Researcher: How does an antibody grip a surface where arginines and a lysine lie among exposed hydrophobic side chains? That is the problem posed by this heavy metal-binding domain-containing protein from Leadbettera azotonutricia.

The target is: MTILGSVQCNFYSMTYLGAGRISRANKQQAYIELMKEANKMYEGNFDIRNITIAHVGINVEHGNEFTANGAVVLAKNSGGSN

The starting antibody Fv is: VH: EVQLVESGGGLVQPGRSLRLSCAASGFTFSSYDMHWARQVPGKGLEWVSGIGKYDSDIEYADSVKGRFAMSRDNAKNSLYLEMNSLRTEDTALYYCAKVEINYDLGFTEYMDVWGQGTTVTVSS VL: DIQMTQSPSSLSASVGDRVTITCRASQSVGYFLSWYQQKPGKAPKLLINSAGTLQSGVPPWFSGSGSGTDFTLTISSLQPEDFATYYCQQDLFDPWTFGQGTKVEIK

Predicted starting complex, target first:
Amino acid sequence: MTILGSVQCNFYSMTYLGAGRISRANKQQAYIELMKEANKMYEGNFDIRNITIAHVGINVEHGNEFTANGAVVLAKNSGGSN
Amino acid sequence: EVQLVESGGGLVQPGRSLRLSCAASGFTFSSYDMHWARQVPGKGLEWVSGIGKYDSDIEYADSVKGRFAMSRDNAKNSLYLEMNSLRTEDTALYYCAKVEINYDLGFTEYMDVWGQGTTVTVSS
Amino acid sequence: DIQMTQSPSSLSASVGDRVTITCRASQSVGYFLSWYQQKPGKAPKLLINSAGTLQSGVPPWFSGSGSGTDFTLTISSLQPEDFATYYCQQDLFDPWTFGQGTKVEIK
Repeated sequence: MTILGSVQCNFYSMTYLGAGRISRANKQQAYIELMKEANKMYEGNFDIRNITIAHVGINVEHGNEFTANGAVVLAKNSGGSN
Repeated sequence: EVQLVESGGGLVQPGRSLRLSCAASGFTFSSYDMHWARQVPGKGLEWVSGIGKYDSDIEYADSVKGRFAMSRDNAKNSLYLEMNSLRTEDTALYYCAKVEINYDLGFTEYMDVWGQGTTVTVSS
Repeated sequence: DIQMTQSPSSLSASVGDRVTITCRASQSVGYFLSWYQQKPGKAPKLLINSAGTLQSGVPPWFSGSGSGTDFTLTISSLQPEDFATYYCQQDLFDPWTFGQGTKVEIK
């Protein structure tokens, strides 16, 4: 596994399970937003692994705020990735 | 030994209701998300619904939203699917499944143990 | 909904053959993909999670690869017990969706 770097994003969601819990909707959005950020920074085939997601606050206009982080790895069509 | 046993299937007419149960044993039921899936005879698998371990994270396939209600009773180690307004296309073998999460790879979710299934036939 | 398309729909093979089954998602699902095996009259059995992580107790001649939209299940040396139907399934977007299945039959 070849690590190209890391990526971070913040996003908002009306979906939050409380008490630090991460919903499936939060998982989906985190992946989408991390990929958007990674596409700004890296070229070629990559993937994002070791994703972490945390609820960080409430915004009165936008709802619950989350932060997400991930490792950007080289994605190969060789079958050697996990 | 992890076991899931579905029951409550049968033959019903369109528009009627049926309640499926899934009895769980051999694991700490309250610690796992649970899903229902179904398989139409001669066809593939279809996810039906999922419920989080805390009861509050319930999702349904679009084809059953508003008609099916999933619930769990952690004290009885039981999972339920109340099926209302049944249609002929709901005819299938219904499975319950235990869900695992791979926390090392960004919360991938998968059904690591399935029951044997219970057959629902909706026919006039 | 994310459509998962498997190829081929069926195949015939001999014991010892290398078998490759593909699964294509209608949009990227990252590595959020599992492979299941189902034998006639039995419930599905999980083989692979997270595109390439082999489940405990699954024989080492099974492997999975891919990410994004294109995924492959490989049986490096087909055994008599491996004749079955195989399904891929994505777990990133609601609703979770399965491929239509690939039946592997004895030649």

Modeller: Burying those charges costs hydration, so polar partners must accompany the packing. Every structure here is modelled, and every effect on binding is a prediction rather than a measurement. Numbering is sequential along each chain, and binder residues are marked heavy or light. Each step is made from, and compared with, the best design so far.

Researcher: Light F93, in CDR-L3, rests against target helix residues Q28 and I32. What does F93W do?

Modeller: It is expected to enhance affinity, and is kept. Tryptophan meets the same residues, perhaps covering them more fully. Elsewhere, light G68 gains a backbone hydrogen bond to target D47.

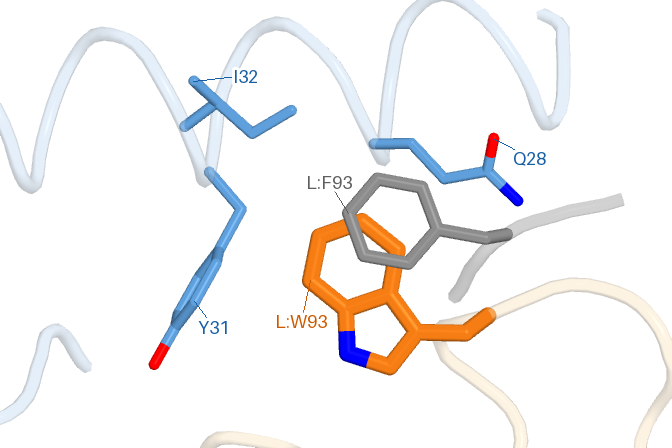
Light F93W beside target Q28, Y31 and I32, with the old side chain gray, the new one orange and target residues blue. Dashes in these pictures mark polar contacts in a single prediction; only those that persist from model to model count as bonds in the text.

Researcher: Heavy S56 in CDR-H2 grazes target L17, and heavy L105 in CDR-H3 grazes target N50. What about S56D with L105E?

Modeller: The pair is strongly favored by the calculation, and both carry forward. Heavy D56 packs against target L17 and forms a salt bridge with R21, while heavy E105 bridges to target R49. Charge pairing probably helps, though this step cannot divide the credit.

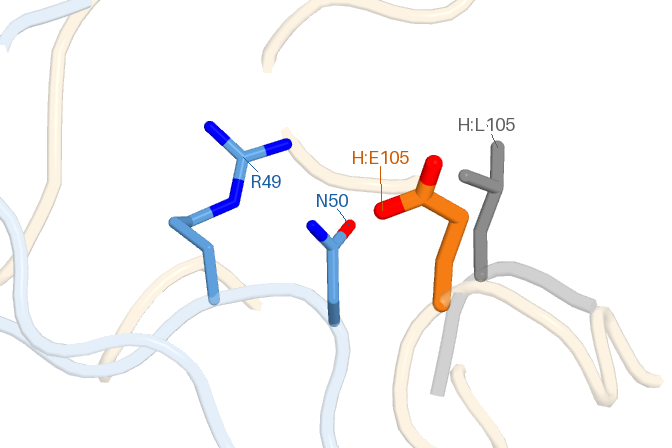
Heavy L105E beside target R49 and N50.

Researcher: Heavy Y54 lies against target R21. And if Y54F removes its hydroxyl?

Modeller: The predicted effect is neutral, so tyrosine stays. Phenylalanine keeps the contact, suggesting the hydroxyl adds little.

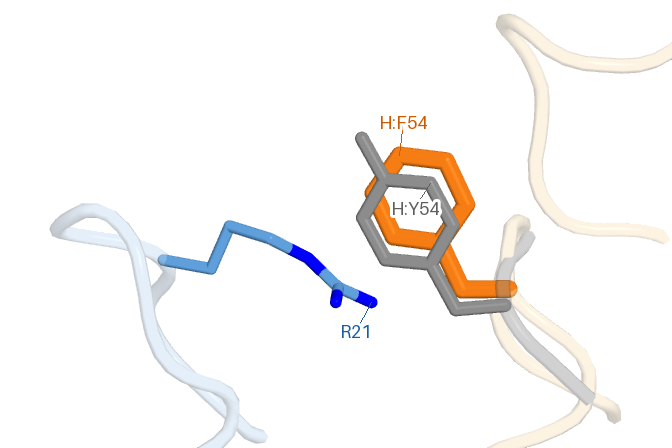
Heavy Y54F beside target R21.

Researcher: Heavy F107, in CDR-H3, contacts target I22, T52 and I53, and its backbone hydrogen-bonds to K27. How does F107A fare?

Modeller: It is predicted to bind more tightly and becomes the best design so far. Alanine retains the contacts with target I22 and K27, and heavy Y103 now reaches I22 too. Removing the ring may let the loop settle better.

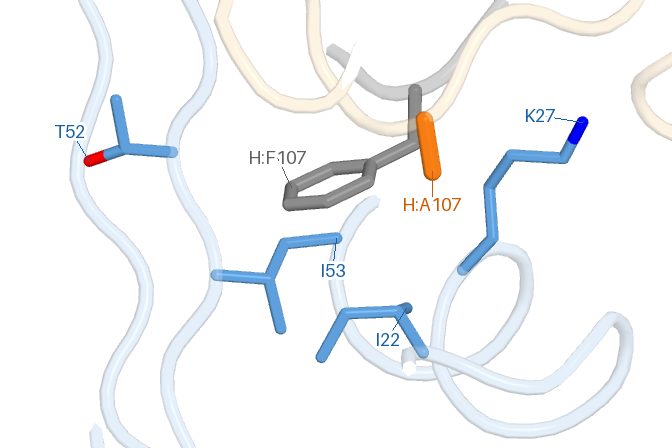
Heavy F107A among target I22, K27, T52 and I53.

Researcher: Heavy E59 only brushes target R24. What follows from shortening it with E59D?

Modeller: Predicted affinity hardly moves, and the edit is dropped. Aspartate packs against target R24 and forms a salt bridge, so the contacts alone do not explain the flat result.

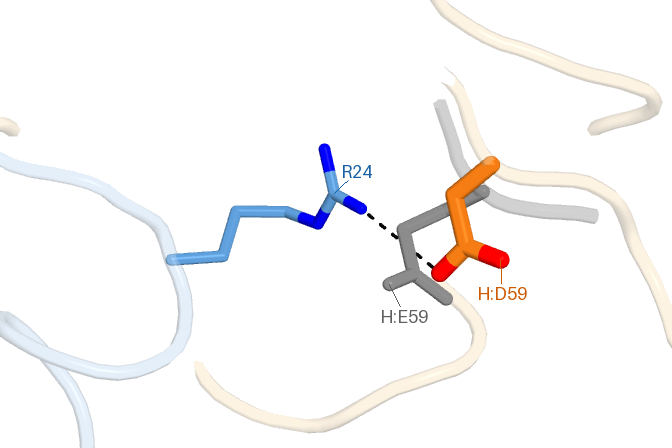
Heavy E59D beside target R24.

Researcher: Heavy E109 has a salt bridge to target K27. What about E109W?

Modeller: The calculation has no real preference, so glutamate remains. Tryptophan lies against target I22, S23 and K27, but the bridge goes, as does heavy A107's contact with I22. Gains and losses may cancel.

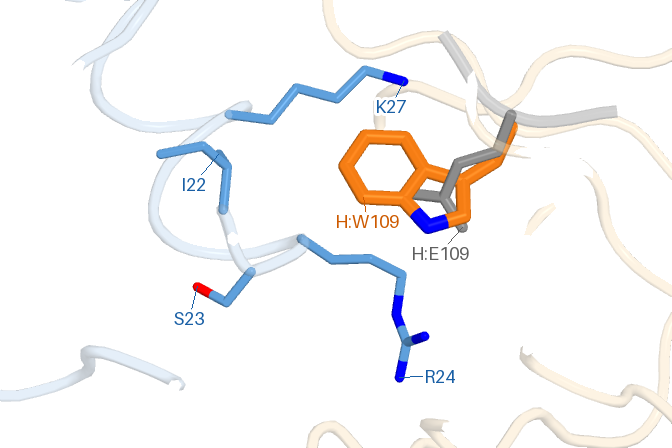
Heavy E109W near target I22, S23, R24 and K27.

Researcher: Heavy H35 scarcely reaches target R24, while heavy Y54 leans on R21. Suppose H35R and Y54R come together?

Modeller: Affinity is expected to stay about level, and neither is kept. Heavy R35 finds no lasting target contact. Heavy R54 packs against target R21 despite their like charges, a cost possibly offset by a new bridge from heavy E59 to target R24.

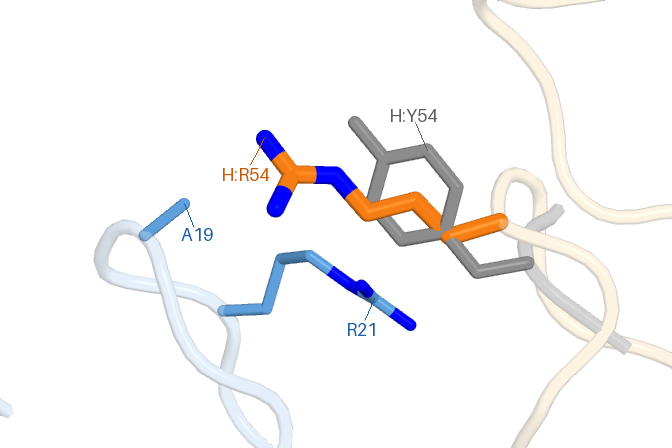
Heavy Y54R beside target A19 and R21.

Researcher: Heavy E105 now only skims target R49, N50 and I51. Light L92 contacts target Q28 and Y31, with a backbone hydrogen bond to Q28. What of heavy E105D with light L92P?

Modeller: The predicted effect is strongly negative, and both are discarded. Heavy D105 bridges to target R49 and bonds to N50's backbone. Light P92 keeps target Q28 but trades Y31 for K27. The pose shifts, and CDR-L1 loses hydrogen bonds to target Y31 and I51. Proline's rigidity could be responsible, but neither edit is isolated.

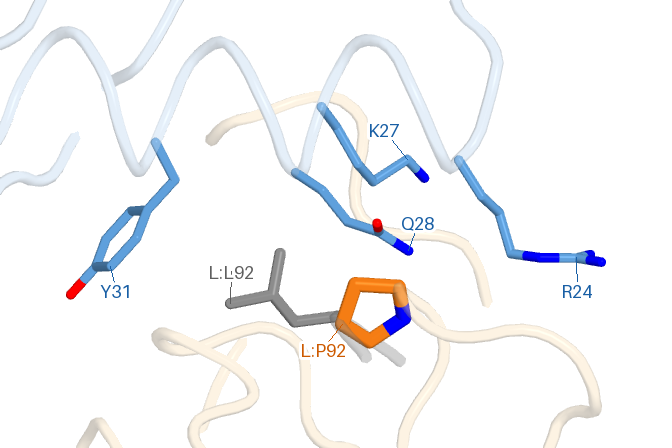
Light L92P near target R24, K27, Q28 and Y31.

Researcher: Light W93 currently spans target Q28, Y31 and I32. What does the reversal, W93F, do?

Modeller: It is expected to reduce affinity, so tryptophan stays. Phenylalanine reaches only target Q28, and hydrogen bonds from light Y31 and D94 disappear. This supports the idea that the larger ring covers the helix better.

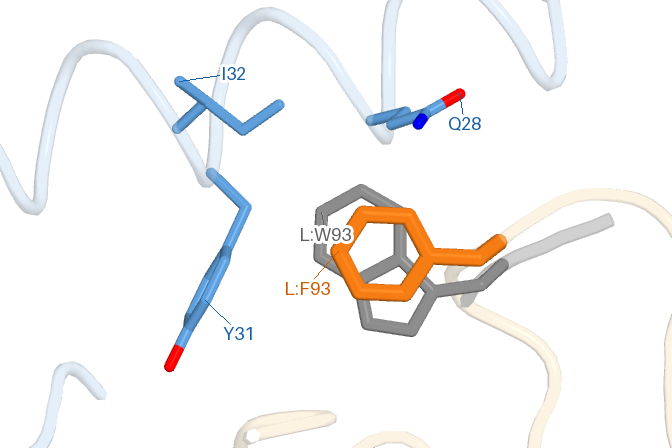
Light W93F beside target Q28, Y31 and I32.

Researcher: Light G30, in CDR-L1, makes glancing contact with target Y31. How about G30Y?

Modeller: That design is predicted to bind much more weakly, and glycine is retained. The new ring meets target Y31 and M35, but light S28 loses its hydrogen bond to that tyrosine and light W93 loses its packing there. The added bulk seems to displace more useful partners.

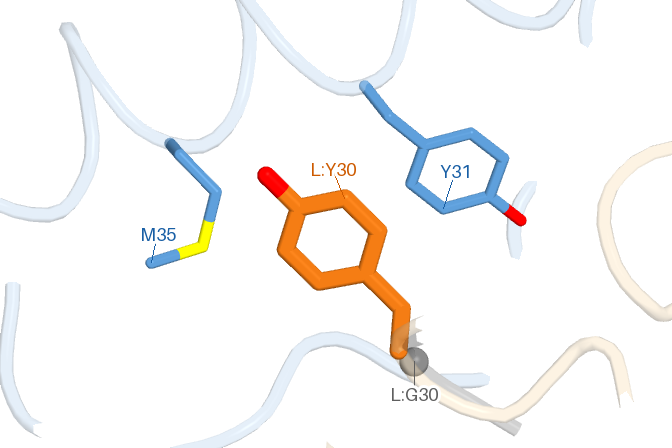
Light G30Y beside target Y31 and M35.

Researcher: Light A51 has no stable target contact, while light D94 bridges to target R24 and hydrogen-bonds to Q28. What about A51V with D94L?

Modeller: Little change is predicted, and neither carries forward. Light V51 also lacks a steady contact, and light L94 bonds to target Q28 through its backbone, while light L92 lets go of Q28. Heavy D33 and E109 pick up bridges to target R24, which may compensate.

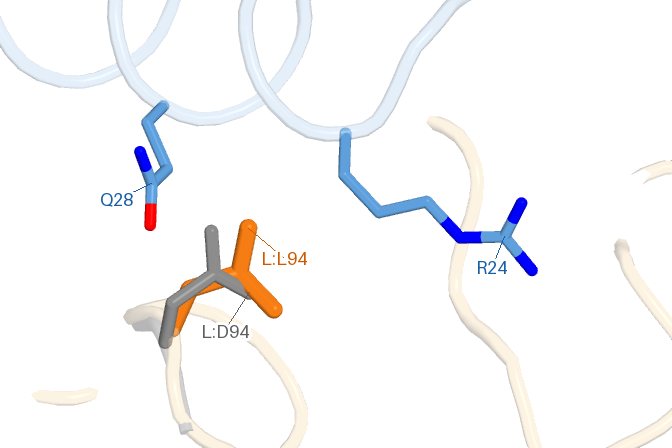
Light D94L beside target R24 and Q28.

Researcher: Heavy D56 touches target L17 and pairs with R21. What if D56Q removes the charge?

Modeller: The calculation disfavors it, so aspartate stays. Glutamine still touches target L17, but the salt bridge is gone, a likely cause. Heavy Y103 and A107 also lose contact with target I22.

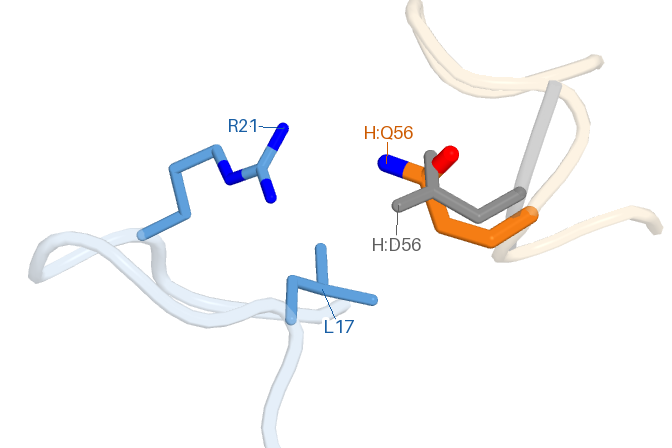
Heavy D56Q beside target L17 and R21.

Researcher: And heavy E105A, where the glutamate sits loosely by target R49, N50 and I51?

Modeller: Predicted binding is essentially unchanged, and glutamate remains. Alanine merely grazes target I51. This acid appears dispensable in the present design.

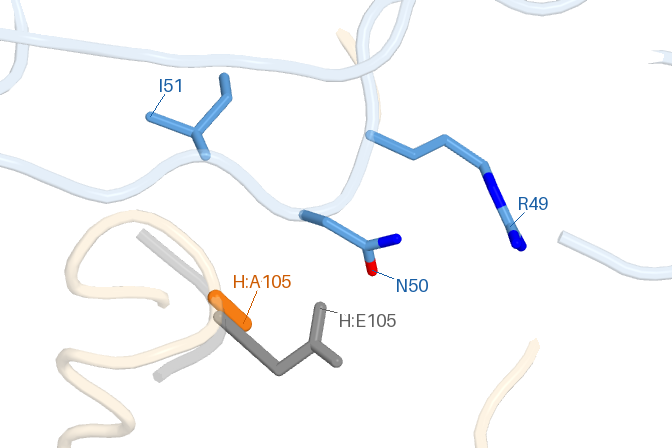
Heavy E105A near target R49, N50 and I51.

Researcher: Returning to heavy D56 and its contacts with target L17 and R21, what does D56H give?

Modeller: The predicted effect is negative, and the edit is set aside. Histidine holds neither contact steadily. Together with glutamine, it suggests that the negative charge matters here.

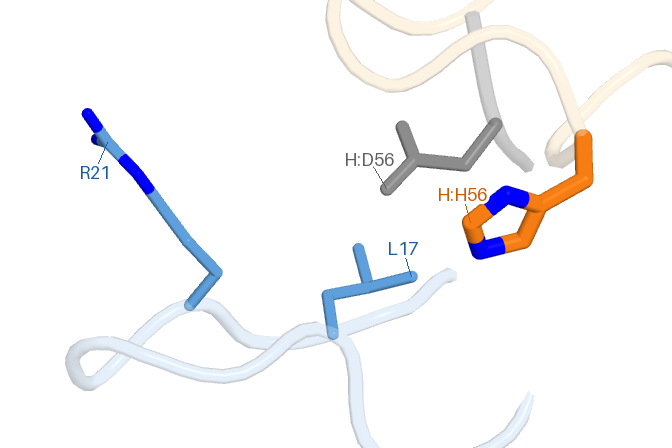
Heavy D56H beside target L17 and R21.

Researcher: In CDR-L2, light S50 just brushes target R49, and light G52 has no persistent contact. What about S50Y with G52D?

Modeller: Together they are expected to enhance affinity, and both are kept. Light Y50 packs against target R49 while light D52 forms a salt bridge to it. Light Y31 loses target I51 and gains D47, and heavy E109 loses its bridge to target K27. A ring and an acid plausibly suit arginine's flat, charged end, though their separate contributions are unknown.

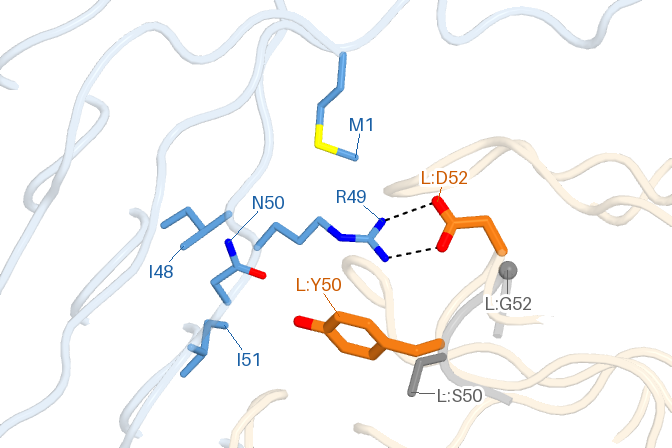
Light S50Y and G52D near target M1, I48, R49, N50 and I51.

Researcher: Light D91 holds target K27 by a salt bridge and a backbone hydrogen bond. Light L92 lies across target K27, Q28 and Y31. How do D91E and L92N fare together?

Modeller: They are strongly disfavored by the calculation and are dropped. No reliable binding arrangement emerges, so contacts cannot explain the result. A longer acid or the loss of leucine's hydrophobic surface might spoil the fit to the helix.

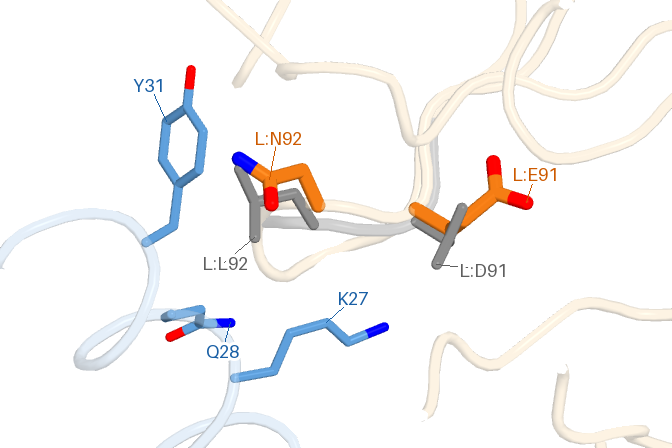
Light D91E and L92N laid onto the earlier design's pose, beside target K27, Q28 and Y31.

Researcher: Which design is best overall?

Modeller: It combines heavy S56D, L105E and F107A with light S50Y, G52D and F93W. It is predicted to bind far more tightly than the start, with a confidently modelled interface.

Its sequence is: VH: EVQLVESGGGLVQPGRSLRLSCAASGFTFSSYDMHWARQVPGKGLEWVSGIGKYDDDIEYADSVKGRFAMSRDNAKNSLYLEMNSLRTEDTALYYCAKVEINYDEGATEYMDVWGQGTTVTVSS VL: DIQMTQSPSSLSASVGDRVTITCRASQSVGYFLSWYQQKPGKAPKLLINYADTLQSGVPPWFSGSGSGTDFTLTISSLQPEDFATYYCQQDLWDPWTFGQGTKVEIK

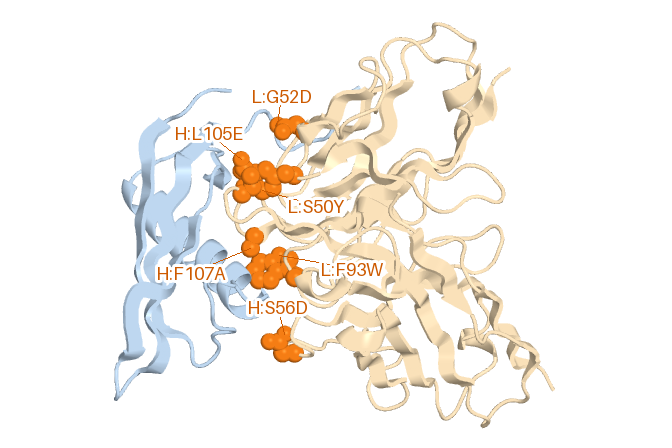
The whole final complex, with the target pale blue, the binder pale orange and side chains that differ from the start as orange spheres.

Researcher: What does this target want from a binder?

Modeller: The predictions favor well-placed acids facing its basic residues, with aromatic rings alongside: heavy D56 and Y54 at target R21, light D52 and Y50 at target R49, and light D91 and F32 at target K27. Heavy D57 pairs with target R24. Of these acids, only heavy D56 is supported by single edits, and an extra bridge, as at heavy 59, need not help.

Along the target helix, they favor tryptophan at light 93 and leaving light D91 and L92 alone, although that caution rests on paired edits. They prefer small residues at heavy 107 and light 30, and tolerate some variety at heavy 54, 105 and 109. They argue against neutralizing heavy 56, shrinking light 93 or crowding target Y31 from light 30.